The target is an AsnC/Lrp ligand-binding domain protein from Candidatus Woesearchaeota: MLEKLIEVKKMNAYVLLSLVDASEREILNEFLDMPEVEDAHILFGEWDLILKIKGENPDAIATFVMDKVRKRDGVELTSTLIVAK

The starting nanobody, numbered sequentially along its chain: QVQLVESGGGSVQAGGSLRLSCAASGSGFRLEIMGWYRQAPGKQRELVAAISDTGSTKYADFVKGRFTISRDNAKNTVYLQMNSLKPEDTAVYYCKAIAVSLADPNYYRAYWGQGTQVTVSS

Backbone model:
Amino acid sequence: MLEKLIEVKKMNAYVLLSLVDASEREILNEFLDMPEVEDAHILFGEWDLILKIKGENPDAIATFVMDKVRKRDGVELTSTLIVAK
Amino acid sequence: QVQLVESGGGSVQAGGSLRLSCAASGSGFRLEIMGWYRQAPGKQRELVAAISDTGSTKYADFVKGRFTISRDNAKNTVYLQMNSLKPEDTAVYYCKAIAVSLADPNYYRAYWGQGTQVTVSS
């Protein structure tokens, strides 16, 4: 029987990024320094990076993407995919 | 996967010193960057210091030469020597590593320790 635990479970989202005139590894490492970012892949094709991020709710995720991801020089486009539960 | 275990936290008087250690264990990853973050009550987590696998370092402005980060790559261990401690340094200190997968060198992951409390009394 599961005991009641006080734990705030954050939701996951994936953010696809396209970059322009920027080092993929450098930008990826900068994002991984942020507590919201759990892991990342460098991609081949239309998108350059995918980040796995955590947030309290969809608004927190959207705010993080707008304020921290899209504002980084070298980030051209983003697409946010919130994990369905 | 990687596990990070911190040690060396505790209570000291202002002006004192502490040395934090963080040992990484696990396989399948190379640790590209290791570092220390801190979080005081009511504040956001902030970088303290980071060090790359080649020895390049970065320090937050508030460190002002009081802390020194170092790394033993053979032991996958990072250290933070904290001197001239002030009450405002009171926080939970977290070890962090950025790891790149050996099987998929395009895959990067951040690992965090559980944190160790540092308390500096006036």
């Amino acid at each position: 029987m599961l005991e009641k635990l006080i734990e705030v479970k954050k939701m996951n989202a994936y953010v696809l990024l396209s970059l322009v005139d920027a080092s993929e590894r450098e930008i990826l490492n900068e994002f991984l320094d942020m507590p919201e970012v759990e892991d990342a892949h460098i991609l081949f094709g239309e998108w350059d990076l995918i980040l796995k991020i955590k947030g309290e709710n969809p608004d927190a995720i959207a705010t993080f993407v707008m304020d921290k991801v899209r504002k980084r020089d070298g980030v051209e486009l983003t697409s946010t995919l919130i994990v369905a539960k | 996967q990687v596990q990070l275990v911190e040690s060396g936290g505790g209570s000291v008087q202002a002006g004192g010193s502490l040395r934090l250690s963080c040992a990484a264990s696990g396989s399948g990853f190379r640790l590209e960057i290791m570092g220390w973050y801190r979080q005081a009550p009511g504040k956001q987590r902030e970088l303290v210091a980071a060090i790359s696998d080649t020895g390049s370092t970065k320090y937050a402005d508030f460190v002002k030469g009081r802390f020194t980060i170092s790394r033993d790559n053979a032991k996958n261990t990072v250290y933070l020597q904290m001197n001239s401690l002030k009450p405002e340094d009171t926080a939970v200190y977290y070890c962090k590593a950025i790891a790149v997968s050996l099987a998929d060198p395009n895959y990067y992951r951040a690992y965090w320790g559980q944190g160790t409390q540092v308390t500096v009394s006036s």

The target site has a helical face (R25, L28, N29, L32, D33), a loop (M34, P35, V37) and a strand from E38 to I42, followed by F44. The nanobody's CDR3 pairs with that strand, CDR1 meets the helix, and the framework covers P35. All structures and binding effects here are computed, not measured.

The first mutant combines E32Y, N106F and R109K. Binder E32 hydrogen-bonds to target N29, N106 pairs with and rests against target I42, and R109 forms a salt bridge with target E38. With these applied, predicted binding is greatly reduced. No reliable pose emerges, and the three effects cannot be separated.

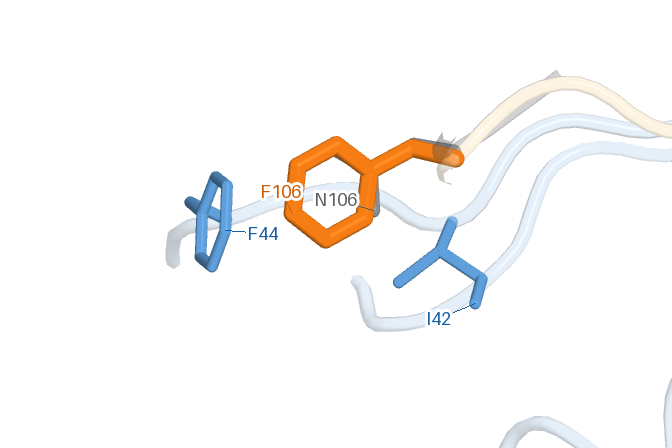
N106F near target I42 and F44, with the old side chain gray, the new one orange and the target blue. Each close-up shows one of several predicted models, with close polar atoms joined by dashes; the description keeps to bonds found in a majority of the models.

Next come N106F and R109K without E32Y, replacing the same contacts with target I42 and E38. In silico, affinity improves. F106 keeps the backbone pairing and reaches target F44, while binder D104 gains a hydrogen bond to target H41. K109 loses the salt bridge but still lies against target D39. Extra hydrophobic contact is a plausible reason, and the comparison implicates E32Y in the earlier drop. This becomes the parent sequence.

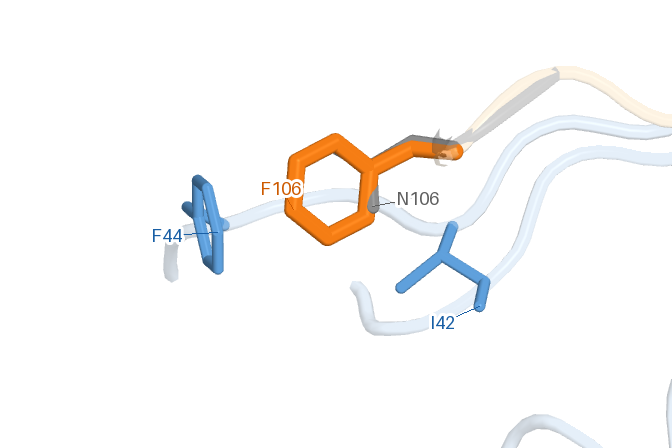
N106F beside target I42 and F44.

In E32Y/K58R/I98M, the residues replaced are E32, bonded to target N29, K58, which has no steady partner, and I98, which sits on target L32. The predicted binding outlook is strongly negative. The complex is too uncertain to interpret, so the parent stays.

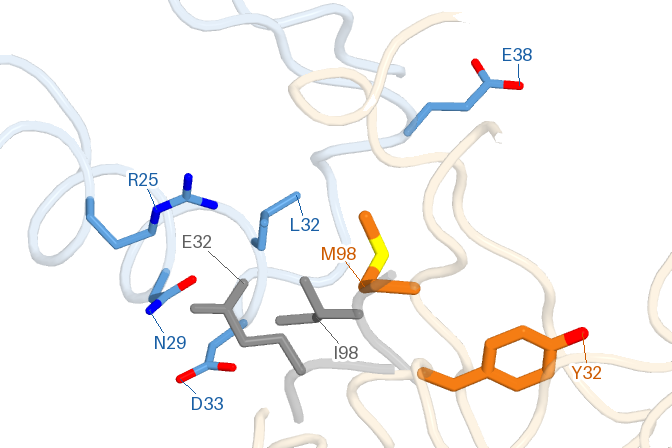
I98M and E32Y near target N29, L32 and D33.

Y107L/Y108H/A110R alters the paired strand. Binder Y107 hydrogen-bonds to target D39 and lies on H41, Y108 covers target L28 and L32 while pairing with A40, and A110 pairs with target E38. Binding is predicted to fall sharply, with no dependable pose. Losing both tyrosines may remove too much packing.

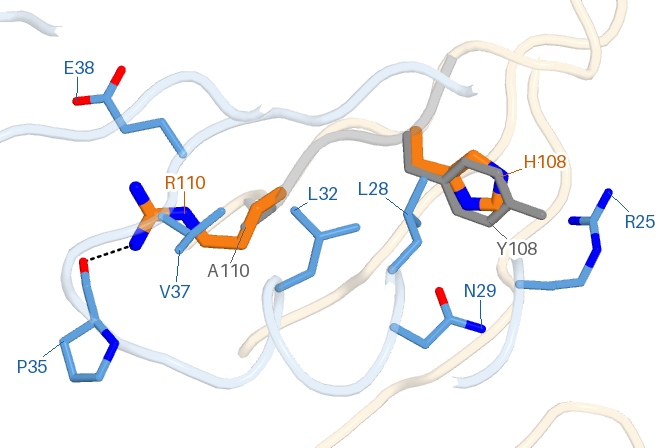
Y108H and A110R near target L28, L32 and E38.

E32Y/I98M/P105Q again changes the partners of target N29 and L32, plus a proline with no steady contact. Computed affinity declines steeply relative to the parent sequence. No convincing complex forms, leaving the role of P105Q unknown.

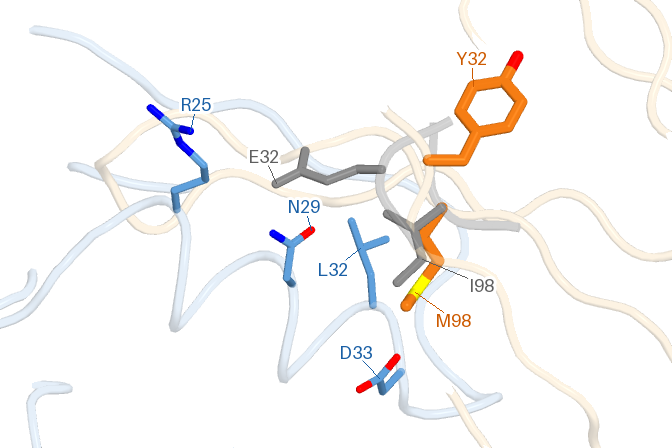
I98M and E32Y, laid onto the earlier design's pose, near target N29 and L32.

I98L/D104N/F106Y touches the contacts with target L32, H41 and I42/F44, respectively. The modelled outlook is very poor. These substitutions look conservative, but they alter branching, charge and polarity at once, and there is no trustworthy pose to show which matters.

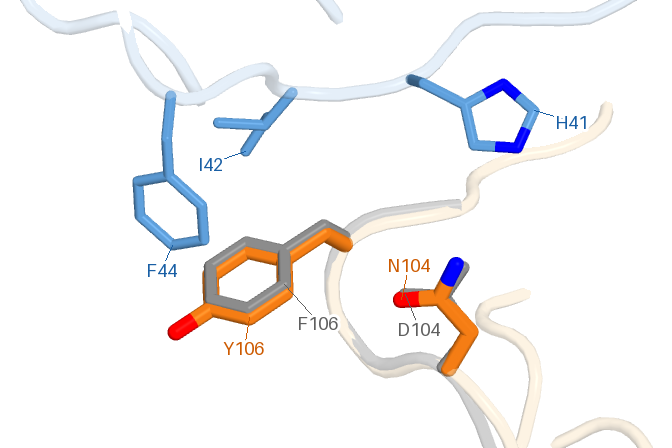
F106Y and D104N near target H41, I42 and F44.

Y107I/Y108K/K109R replaces the tyrosines on target D39/H41 and L28/L32, and the lysine against target D39. With these applied, expected binding is much weaker, and no pose settles. A charged lysine probably suits the leucine patch poorly, though it is not tested alone.

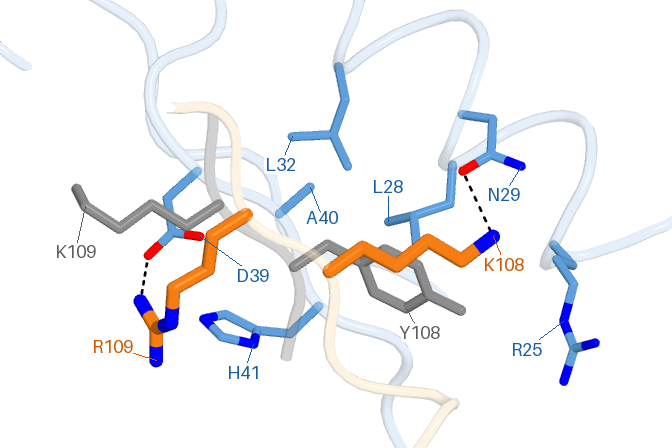
Y108K and K109R near target L28, L32 and D39.

I98V/D104N/Y108W changes two residues resting on target L32 and the aspartate bonded to target H41. In silico, affinity falls far below the parent's. The placement is unreliable, so crowding by tryptophan and loss of the aspartate's charge are only guesses.

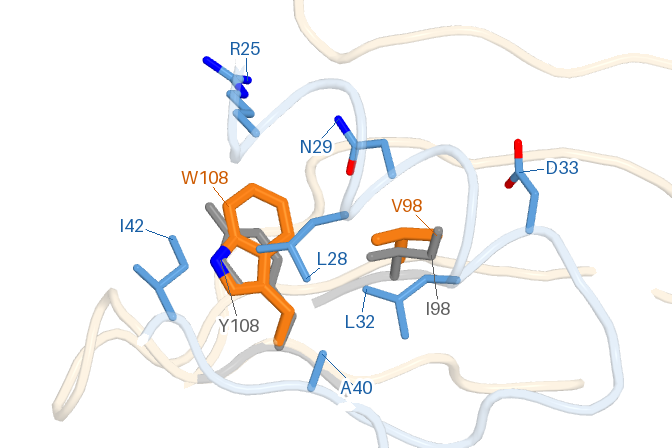
Y108W and I98V near target L28, L32 and I42.

E32Y/K58R pairs a change at the target N29 contact with one at the unengaged CDR2 lysine. The predicted outlook is strongly unfavorable, again without a credible pose. Every mutant containing E32Y has so far scored out this way, each with other substitutions alongside.

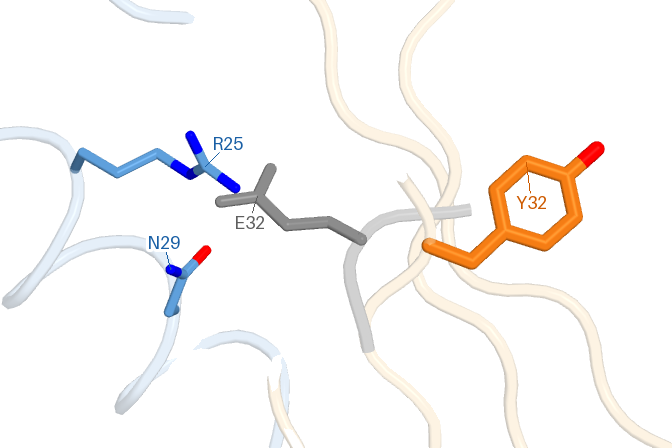
E32Y beside target R25 and N29.

K58R/I98M replaces that same lysine and the isoleucine on target L32. With this pair, predicted binding is reduced. M98 spreads across target N29 and L32, R58 only grazes target E26, and the nanobody shifts. Binder E32 loses its bond to N29, and binder K96 loses its bonds to the backbone of target L32 and D33. The longer methionine may be displacing its neighbors.

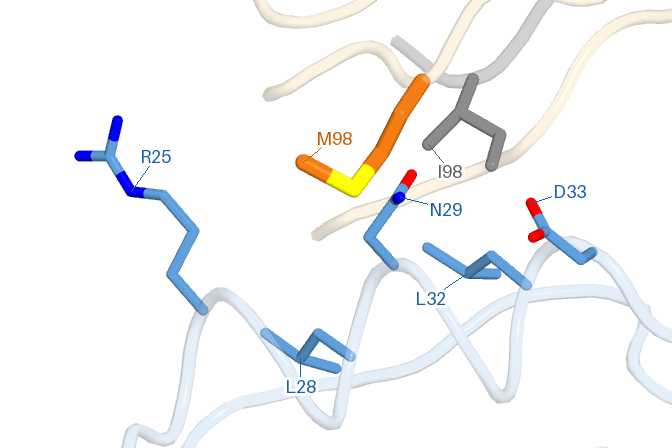
I98M near target N29, L32 and D33.

D104E/F106P/Y108E changes the partners of target H41, I42/F44 and L28/L32. Calculated affinity drops far below the parent's, and no clear pose remains. Proline lacks the backbone NH used in strand pairing, and glutamate would put charge against leucines, so either could contribute.

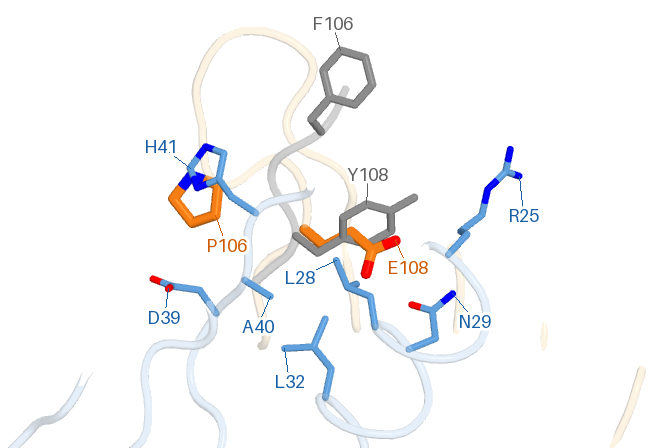
Y108E and F106P, laid onto the earlier design's pose, near target L28, L32 and H41.

I98M alone tests the contact with target L32. The computed outlook is strongly negative, with no well-defined complex. Methionine is therefore enough to hurt this parent, perhaps because the spot favors a compact, beta-branched side chain. The contacts do not explain why adding K58R softens the loss.

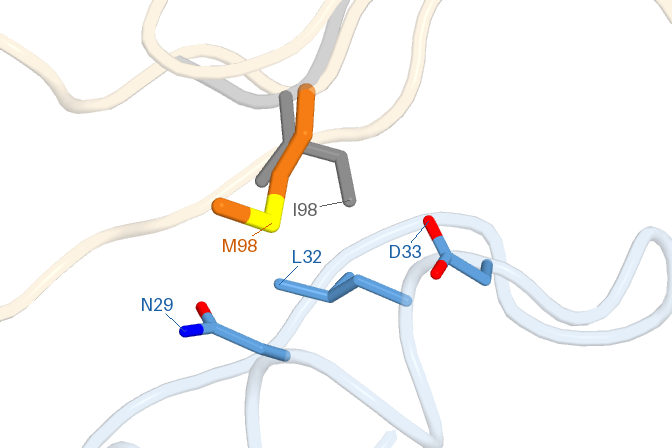
I98M beside target N29, L32 and D33.

L31P/E32Y changes a CDR1 leucine with no steady contact and the glutamate bonded to target N29. With both applied, predicted binding is enhanced. Y32 hydrogen-bonds to N29 and also lies against it, binder F106 gains a backbone hydrogen bond to target H41, and Y108 gains contact with target I42. P31 makes no steady contact, but it may shape the loop so that tyrosine fits, which would explain the earlier E32Y results. Proline is never tested alone. This is the new parent sequence.

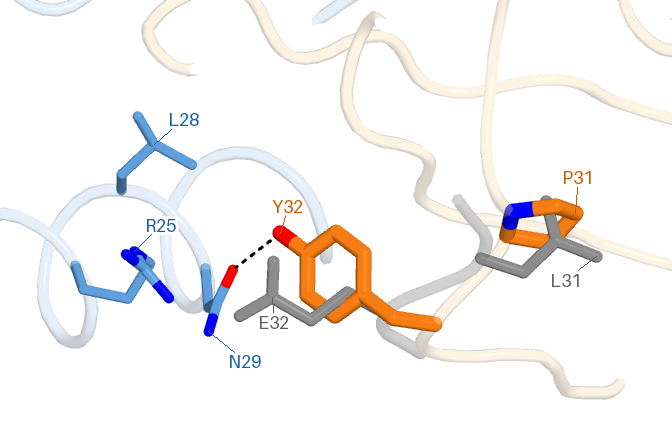
E32Y and L31P near target R25, L28 and N29.

In K96R/I98V/F106V, the old lysine bonds to the backbone of target L32 and D33, the isoleucine rests on those residues, and the phenylalanine covers target I42 and F44. In silico, affinity improves over the parent. R96 bonds to the backbone of target L32, M34 and V37, plausibly because its guanidinium can reach several carbonyls. V98 stays on target L32, now joined by binder Y32 and I33, while V106 keeps I42 but loses F44 and the bond to H41. Credit cannot be assigned from this mutant, and all three substitutions carry forward.

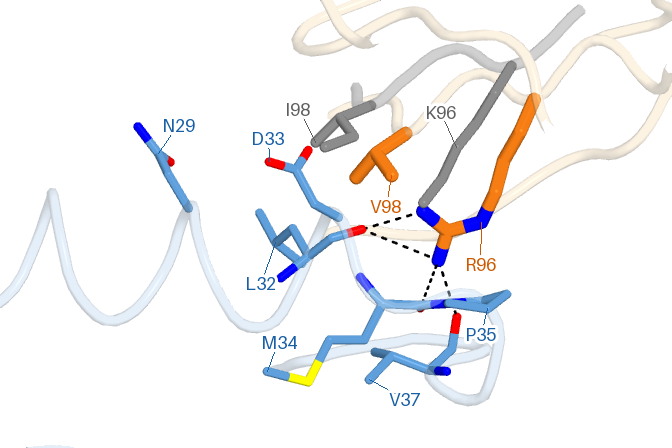
K96R and I98V near target L32, M34 and V37.

Y32F/Y107H replaces the tyrosine bonded to target N29 and the one on target D39 and H41. The predicted outlook is markedly worse. H107 retains the same contacts, while F32 lies on target R25, N29 and L32 without the hydrogen bond. Binder Y108 loses a hydrogen bond to R25, although binder D53 gains a salt bridge there. The missing hydroxyl at 32 is a suspect, but histidine could contribute too. The parent stays.

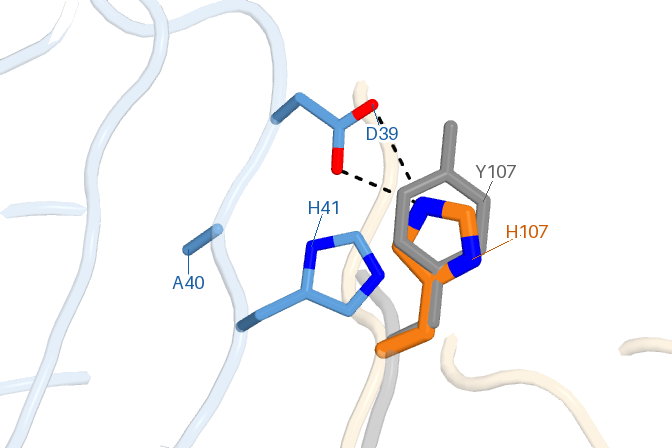
Y107H beside target D39, A40 and H41.

V106F alone replaces the valine that pairs with and rests on target I42. With it applied, binding is predicted to be enhanced. The ring keeps those contacts and regains target F44, supporting the value of that hydrophobic reach. It also suggests that the triple mutant's gain comes from K96R, I98V or both. This substitution is kept.

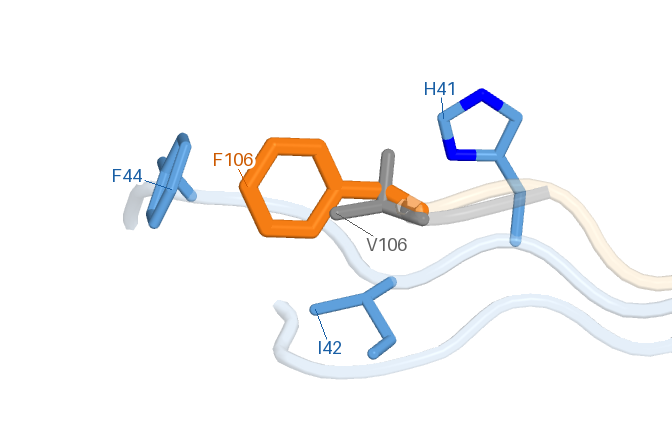
V106F beside target H41, I42 and F44.

That mutant is the best overall, with L31P, E32Y, K96R, I98V, N106F and R109K, a confidently modelled interface and far better predicted binding than the start: QVQLVESGGGSVQAGGSLRLSCAASGSGFRPYIMGWYRQAPGKQRELVAAISDTGSTKYADFVKGRFTISRDNAKNTVYLQMNSLKPEDTAVYYCRAVAVSLADPFYYKAYWGQGTQVTVSS

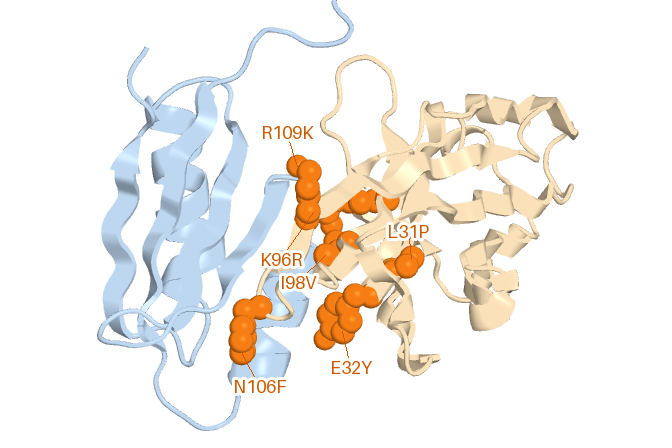
The final complex, with the target pale blue, the binder pale orange and side chains that differ from the start as orange spheres.

For this target, the predictions favor a CDR3 whose backbone at 106, 108 and 110 pairs with target I42, A40 and E38. Position 106 prefers phenylalanine to valine, apparently to reach target F44. The best design keeps Y107 on target D39 and H41, Y108 across target L28, L32 and I42, and D104 bonded to target H41, although these are only ever changed in combination.

On the helix side, the predictions favor R96 bonded to the target backbone together with a compact V98 on target L32, and Y32 bonded to target R25 and N29 with P31 beside it. Framework Y37 and W112 cover target P35, and K58 ends up in a salt bridge with target D33. The models argue against methionine at 98, Y32 without the neighboring proline and, less certainly, proline in the paired strand or charge against the target's leucines.